A site built largely from loops rich in glycine and proline poses an awkward chemical problem: a binder has to cover scattered nonpolar side chains without leaving the exposed backbone between them short of hydrogen bonds. The target here, a bacterial NAD(P)H-binding protein, presented such a surface. Nothing was measured experimentally, so all structures and binding effects below are computational predictions.

Target sequence: MAESHSTSGPSLNVAVVGATGNVGRPLIAELIARGHRVTAVTTHPELVASHPSVRTVEADANDSAQLVPVITGHDVVVTAIQYAKTDHARLISSVRESKAPLYFVTGGSGTLLVPGTKTRVMDTDVFPAEFAKSAAAAAHFWKLLEQVDDLDWIYLAPPPGIGPGERTGRFRRGGRELLQTPDGTLPGISFDDYAIAIVDELESPSHIRDRFTVAY

Starting minibinder: DDDDEELSPEERIALIFLSMKAILESRKNGSKSPIEAFIEYLESKGRDAAAKPRRKQFKKNPDGWVFFF

Here is the predicted structure of the unmutated complex.
């Protein structure tokens, strides 16, 4: 019997699409640490670390014939993908066809609202132009996803800054508005704490057909 | 001192993004401090930037962070 540092609960079978990306890798590590089983779906299977609780499958998320069989039969499907390189309607259709009981999406920060307004961060006149294409792609995915009423989906928007850092388990949770720091510094979170935020929601869903955000 | 209360929500967001832009430019060759970029933004909006207190707590981003939108 394996020792665990987390509270006990049912083990989940989780399909992670984008398993070798910046979000997917720490997500798999957190899932394993909590005693869950993972199907790591990626176009780079050689980059997935071997583990008894991880099954690695090569599949192109843009090809429904490849994707649907490998994500079917899981408790949760997670997509942590590059939106500019993905056929959004086809991906959503694939998840729908798989009859996923829960679909978790990690997205982008551009659709977060400027606090106290209806203006998206990406629509401000100071939004950095070099991110316009990636933000528009993530926004398009959100536009399609928010109209879906026959899947139990959850959308997590990251803060603008994300990267290597300590796994603390301490961060703020918010809704549709950007979580601003009190001192005006860049809102951010570590990859490891972002993974905690994801797995916490998978274990105890509270944003079904809704979106949330996290940040320090 | 109540100067942070005078910034609109949009101006707070401008400080964040102009700071990001200054950081990205400093990684290349040119550099403009985040505070200098924000002062120029306020002046472009007709605000008296010379009267605004400088934000002393603007800090560099952690090494290796990227920007997700």
């Amino acid at each position: 019997m394996a020792e665990s540092h987390s509270t006990s609960g049912p083990s989940l079978n989780v399909a992670v699409v984008g398993a070798t990306g910046n979000v997917g890798r720490p997500l798999i590590a957190e899932l394993i640490a909590r005693g869950h089983r993972v199907t790591a779906v990626t176009t780079h299977p050689e980059l997935v670390a071997s583990h008894p609780s991880v099954r690695t499958v090569e599949a192109d998320a843009n090809d429904s014939a490849q994707l649907v069989p490998v994500i079917t039969g899981h408790d949760v499907v997670v997509t942590a993908i590059q939106y500019a390189k993905t056929d959004h309607a086809r991906l959503i259709s694939s998840v729908r066809e798989s009859k996923a009981p829960l679909y978790f999406v990690t997205g982008g920060s551009g659709t977060l609202l400027v606090p106290g307004t209806k203006t998206r961060v990406m629509d401000t006149d100071v939004f950095p132009a070099e991110f316009a294409k990636s933000a528009a792609a993530a926004a398009h995915f959100w536009k399609l996803l928010e109209q879906v009423d026959d899947l139990d989906w959850i959308y997590l928007a990251p803060p603008p800054g994300i990267g290597p850092g300590e796994r603390t388990g301490r961060f703020r949770r918010g809704g549709r508005e950007l979580l601003q720091t009190p001192d005006g510094t860049l809102p951010g979170i570590s990859f490891d704490d972002y993974a905690i935020a994801i797995v916490d929601e998978l274990e105890s869903p509270s944003h079904i057909r809704d979106r949330f955000t996290v940040a320090y | 001192d109540d100067d942070d209360e005078e910034l609109s929500p949009e101006e707070r967001i401008a400080l964040i993004f102009l700071s990001m832009k200054a950081i990205l430019e400093s990684r290349k060759n040119g550099s403009k401090s985040p505070i200098e970029a924000f002062i120029e933004y306020l002046e472009s909006k007709g605000r008296d930037a010379a009267a605004k207190p400088r934000r002393k707590q603007f800090k560099k981003n952690p090494d290796g962070w990227v920007f997700f939108f």

The 69-residue binder laid helix 1 against target V114, V126, F131 and L186, while its C-terminal loop reached target S109 and P160 through P164. Each variant was compared with the reference, meaning the best design up to that point. All replacements were in the binder.

The first variant combined E10L, A14G, V66I and F69M, and its predicted affinity was lower. No reliable pose emerged. The binder's terminal F69 had nestled among target F127, F131, A135 and P160, so losing its ring may have mattered, though a glycine in helix 1 could also have been costly.

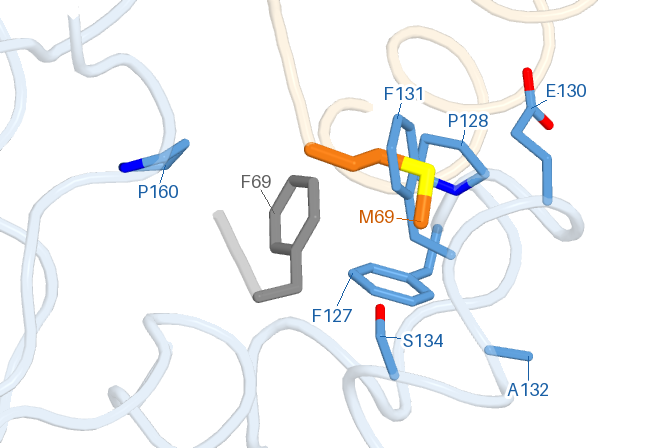
F69M laid onto the reference pose near target F127, F131 and P160, with the old side chain gray, the new one orange and target residues blue. Only one of the repeated predictions is pictured each time, with dashes for its possible hydrogen bonds; the text follows the consensus of the predictions, so the two can differ.

Together, R12F, A14K, R54Y and F68S were predicted to strengthen binding, and this variant became the reference. In helix 1, R12 had rested against only target Q180, whereas F12 also covered L178, G184 and P187. Y54 in helix 3 gained a contact with target T185, while K14 only grazed target V126, where A14 had packed. S68 gave up the ring's contacts with target V23 and I162 but kept the backbone hydrogen bonds to S109 and P160. The new aromatic packing plausibly outweighed the losses, although no replacement was isolated.

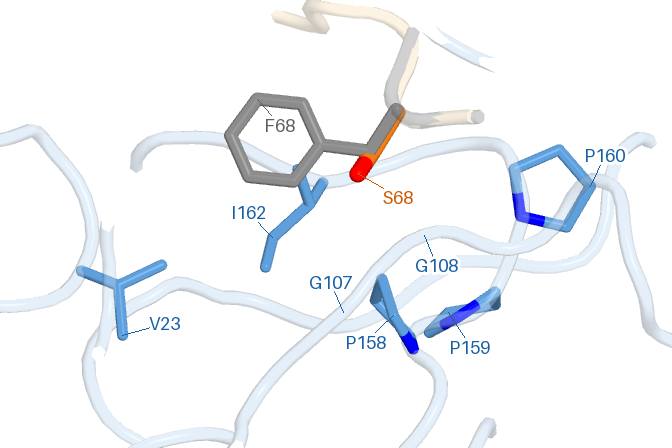
F68S beside target V23, P158, P160 and I162.

I13V alone was predicted to stabilize the complex and was carried forward. This helix 1 position kept its contact with target V114 and lost the one with T124, while binder Q57 gained a hydrogen bond to the backbone of target L186. The smaller side chain may have let the binder settle differently.

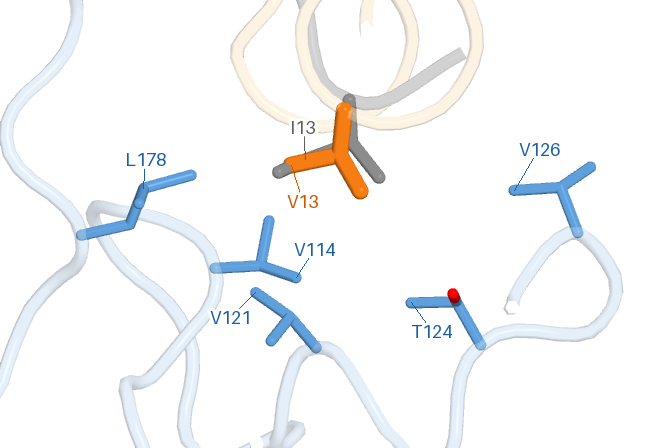
I13V with target V114, V121 and T124.

With G64K, predicted affinity was far lower. G64, in the C-terminal loop, had only brushed target I162, G163 and P164, and the variant could not be placed reliably. Glycine permits backbone angles that lysine disfavors, which may have mattered in this sequence, but the contacts did not explain the drop.

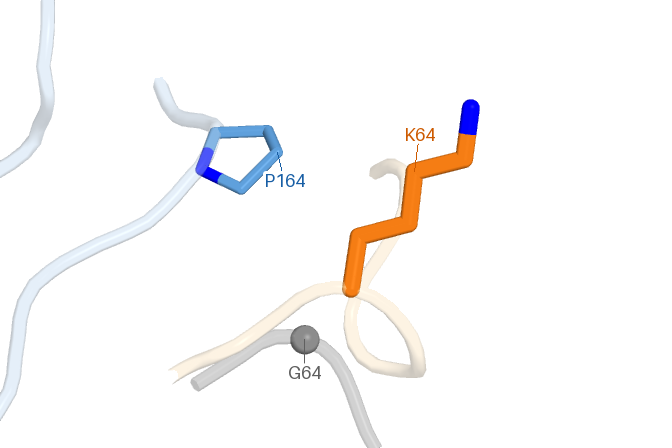
G64K next to target P164.

The set L15I, F17I, Q57K and W65F was predicted to impair binding severely, leaving no dependable pose. L15 had been peripheral, but F17 in helix 1 had covered target V121, V126, F127 and P128. Q57 in helix 3 had hydrogen-bonded to target T185 and L186, and loop residue W65 had lain against target G161, L186 and G188. Disturbing several patches at once was probably too much.

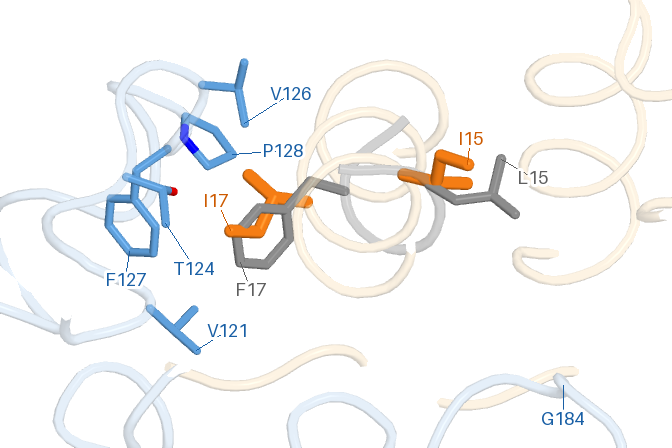
F17I and L15I with target V121, V126, F127, P128 and G184.

Pairing Y54F with S68H was also expected to hurt badly, and the binder's placement became uncertain. Y54 had leaned on target T185, and S68 had made backbone hydrogen bonds with target S109 and P160. Bulk alone seemed a poor explanation, since position 68 had once held phenylalanine. Burying a polar imidazole or losing the tyrosine hydroxyl might have contributed.

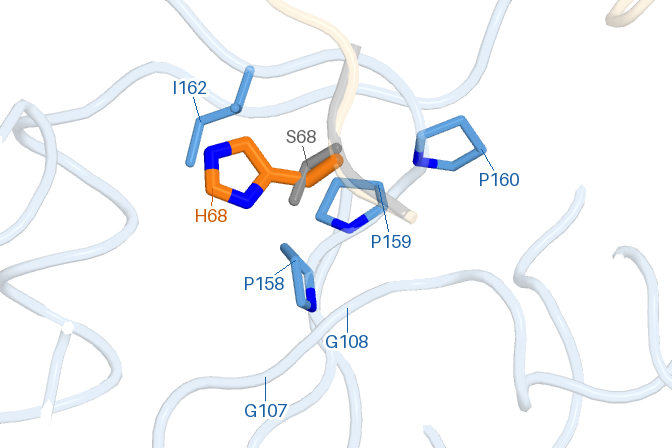
S68H near target G108, P158, P160 and I162.

Predicted affinity was higher with D48H and P53A, both in helix 3, and both entered the reference. Position 48 made no lasting target contact before or after, and A53 touched target D183 as proline had. The contacts thus offered no explanation, though replacing proline restores a backbone NH and may have steadied the helix.

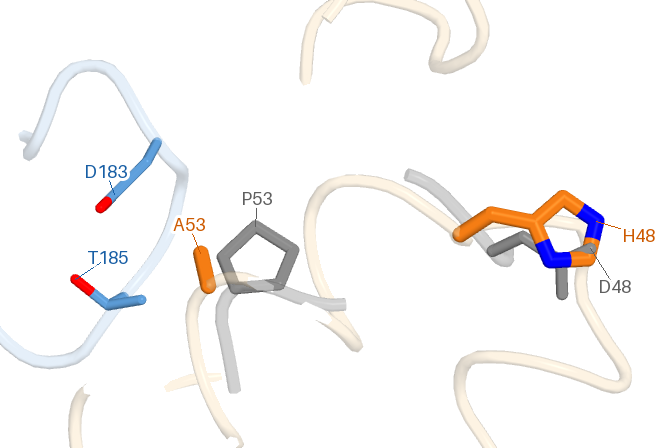
P53A and D48H, shown with target D183 and T185.

F12L with F69Y was predicted to weaken binding. L12 held on to target Q180 but no longer reached L178, G184 or P187. Y69 kept target F131 and its backbone bond to G110, and picked up S134, but lost packing against S109, F127, A135 and P160. Leucine seemed too small for its patch and the added hydroxyl ill suited to a largely nonpolar pocket, and either could have been responsible.

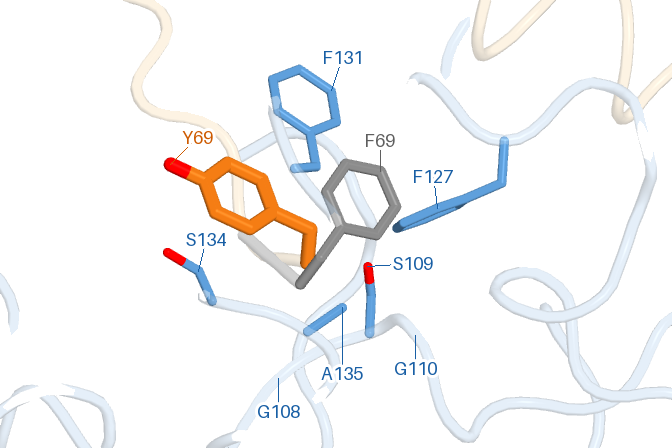
F69Y among target S109, F127, F131, S134 and A135.

The next variant carried A50L and G64K and was predicted to improve binding, so it became the reference. In helix 3, A50 had scarcely reached target D183, whereas L50 packed against G184. K64 rested on target P164, presumably through its methylene groups. Because G64K alone had been predicted to hurt badly, its effect apparently depended on context. A50L, the intervening D48H and P53A, or some combination may have made the difference.

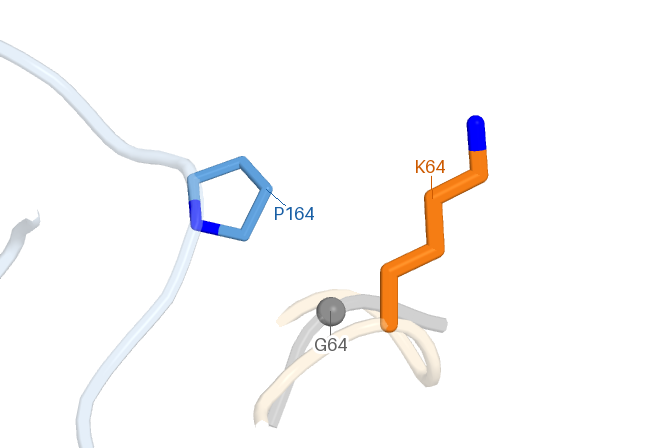
G64K alongside target P164.

S19L, in helix 1, was predicted to destabilize the complex. Serine had skimmed target L186, and leucine found no consistent partner. A few contacts appeared elsewhere, but binder Q57 lost its hydrogen bond to target T185. The larger residue may have shifted the interface without adding packing of its own.

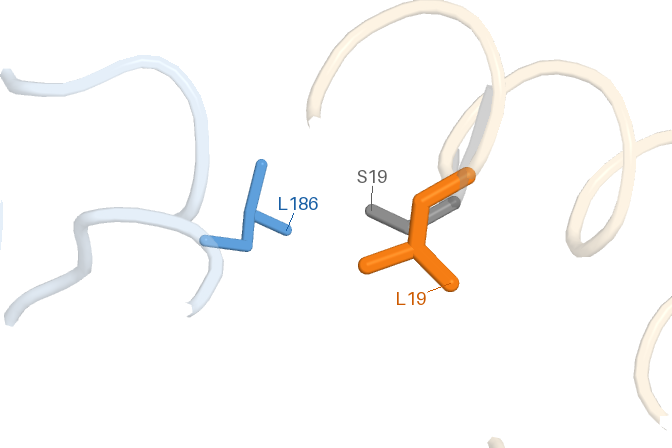
S19L near target L186.

Combining K14V, L50K, F67Y and F69M gave much lower predicted affinity and no trustworthy pose. In the reference, K14 had packed against target V126, L50 against target G184, and loop residue F67 between target F131 and L186. Altering both F67 and F69, the binder's terminal rings around target F131, was a plausible cause, though not separable from the rest.

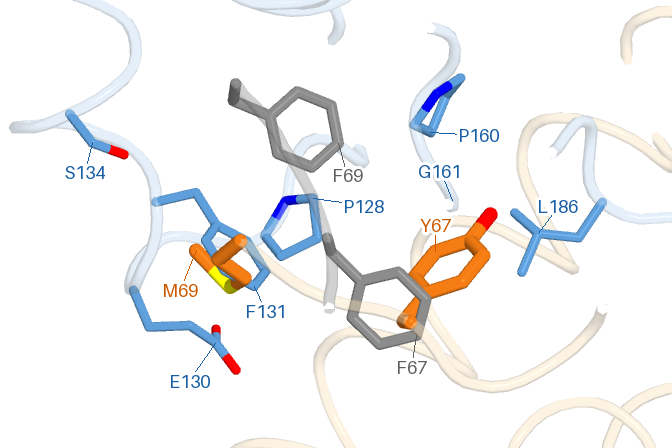
F69M and F67Y laid onto the reference pose, with target F131, P160 and L186.

F17L left predicted affinity essentially unchanged and was not adopted. Leucine reached the same target residues as phenylalanine, namely V121, V126, F127 and P128. This suggested that the patch needed nonpolar coverage but not necessarily a ring.

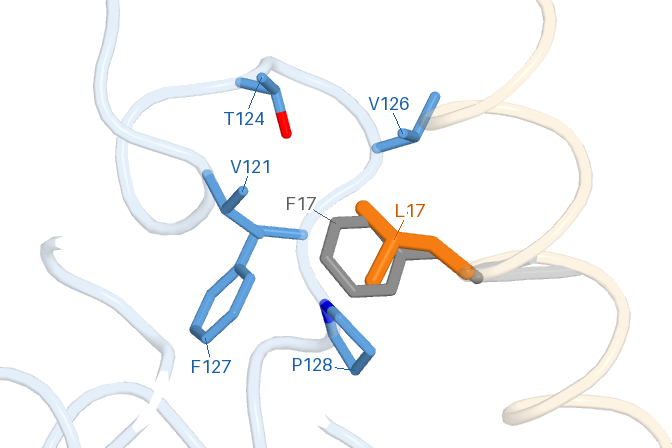
F17L against target V121, V126, F127 and P128.

A variant with F12D, K14G, L24F and P62A was expected to hurt binding. D12 hydrogen-bonded to target Q180 but gave up the ring's broad packing. Along the same helix, G14 had little contact with target V126, and F24 only grazed target F131, where leucine had packed. Loop position 62 stayed clear of the target. Lost nonpolar contact along helix 1 was a likely explanation.

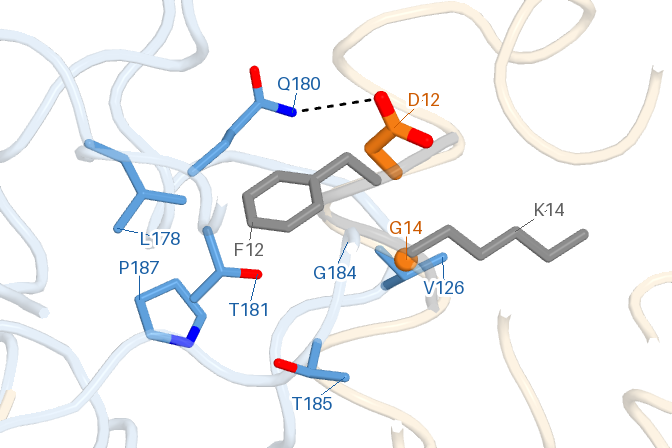
F12D and K14G with target V126, L178, Q180 and P187.

R47F made no appreciable difference to predicted binding, and the reference stood. Neither side chain at this loop position engaged the target steadily, so the ring presumably had nothing to cover.

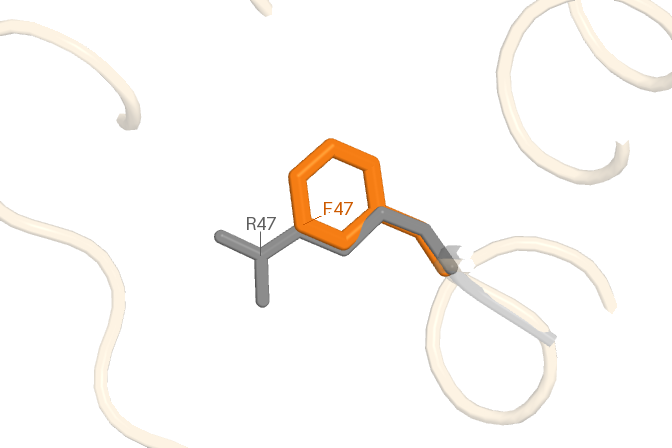
R47F, with no target residue close enough to be drawn.

Y54S plus F69K was predicted to destabilize the complex greatly, and no reliable pose remained. The pair removed one ring from target T185 and another from the pocket lined by target F127, F131, A135 and P160. Burying a lysine charge there would probably be costly, although Y54S may have shared the blame.

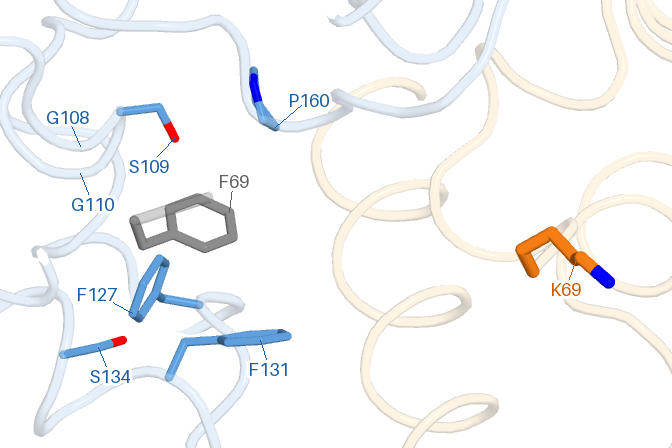
F69K laid onto the reference pose among target S109, F127, F131 and P160.

The best design overall carried R12F, I13V, A14K, D48H, A50L, P53A, R54Y, G64K and F68S. Its predicted affinity was far higher than that of the starting binder, and its interface was modelled with confidence.

Final sequence: DDDDEELSPEEFVKLIFLSMKAILESRKNGSKSPIEAFIEYLESKGRHALAKAYRKQFKKNPDKWVFSF

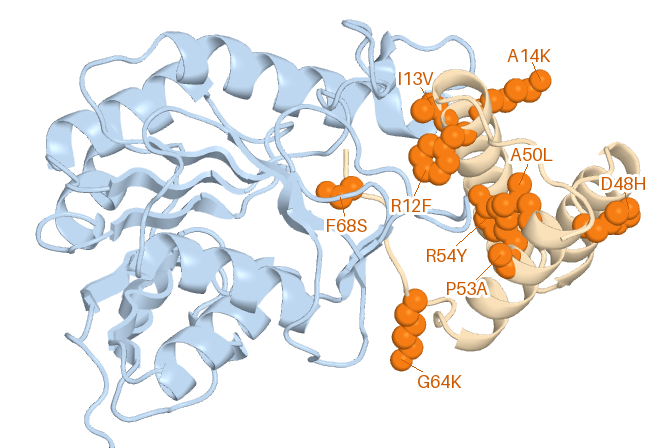
The whole final complex, with the target pale blue, the binder pale orange and side chains that differ from the start as orange spheres.

For this target, the predictions favored a nonpolar face on helix 1: phenylalanine at 12 against target L178 and P187, valine at 13 against target V114, and phenylalanine or leucine at 17 over target V126 and F127. Binder I16, M20 and L24 extended that face toward target L186 and F131. In helix 3, the favored combination placed L50, A53 and Y54 along target D183 through T185, with binder Q57 supplying hydrogen bonds.

In the C-terminal loop, the predictions favored keeping W65, F67 and F69 for aromatic packing, with V66 and S68 pairing with the target's backbone. Every variant that replaced F69 or F12 had lower predicted affinity, though always with other replacements present. The models therefore argued against smaller or more polar residues at those two positions, against leucine at 19, and against assuming that lysine at 64 would transfer from one background to another.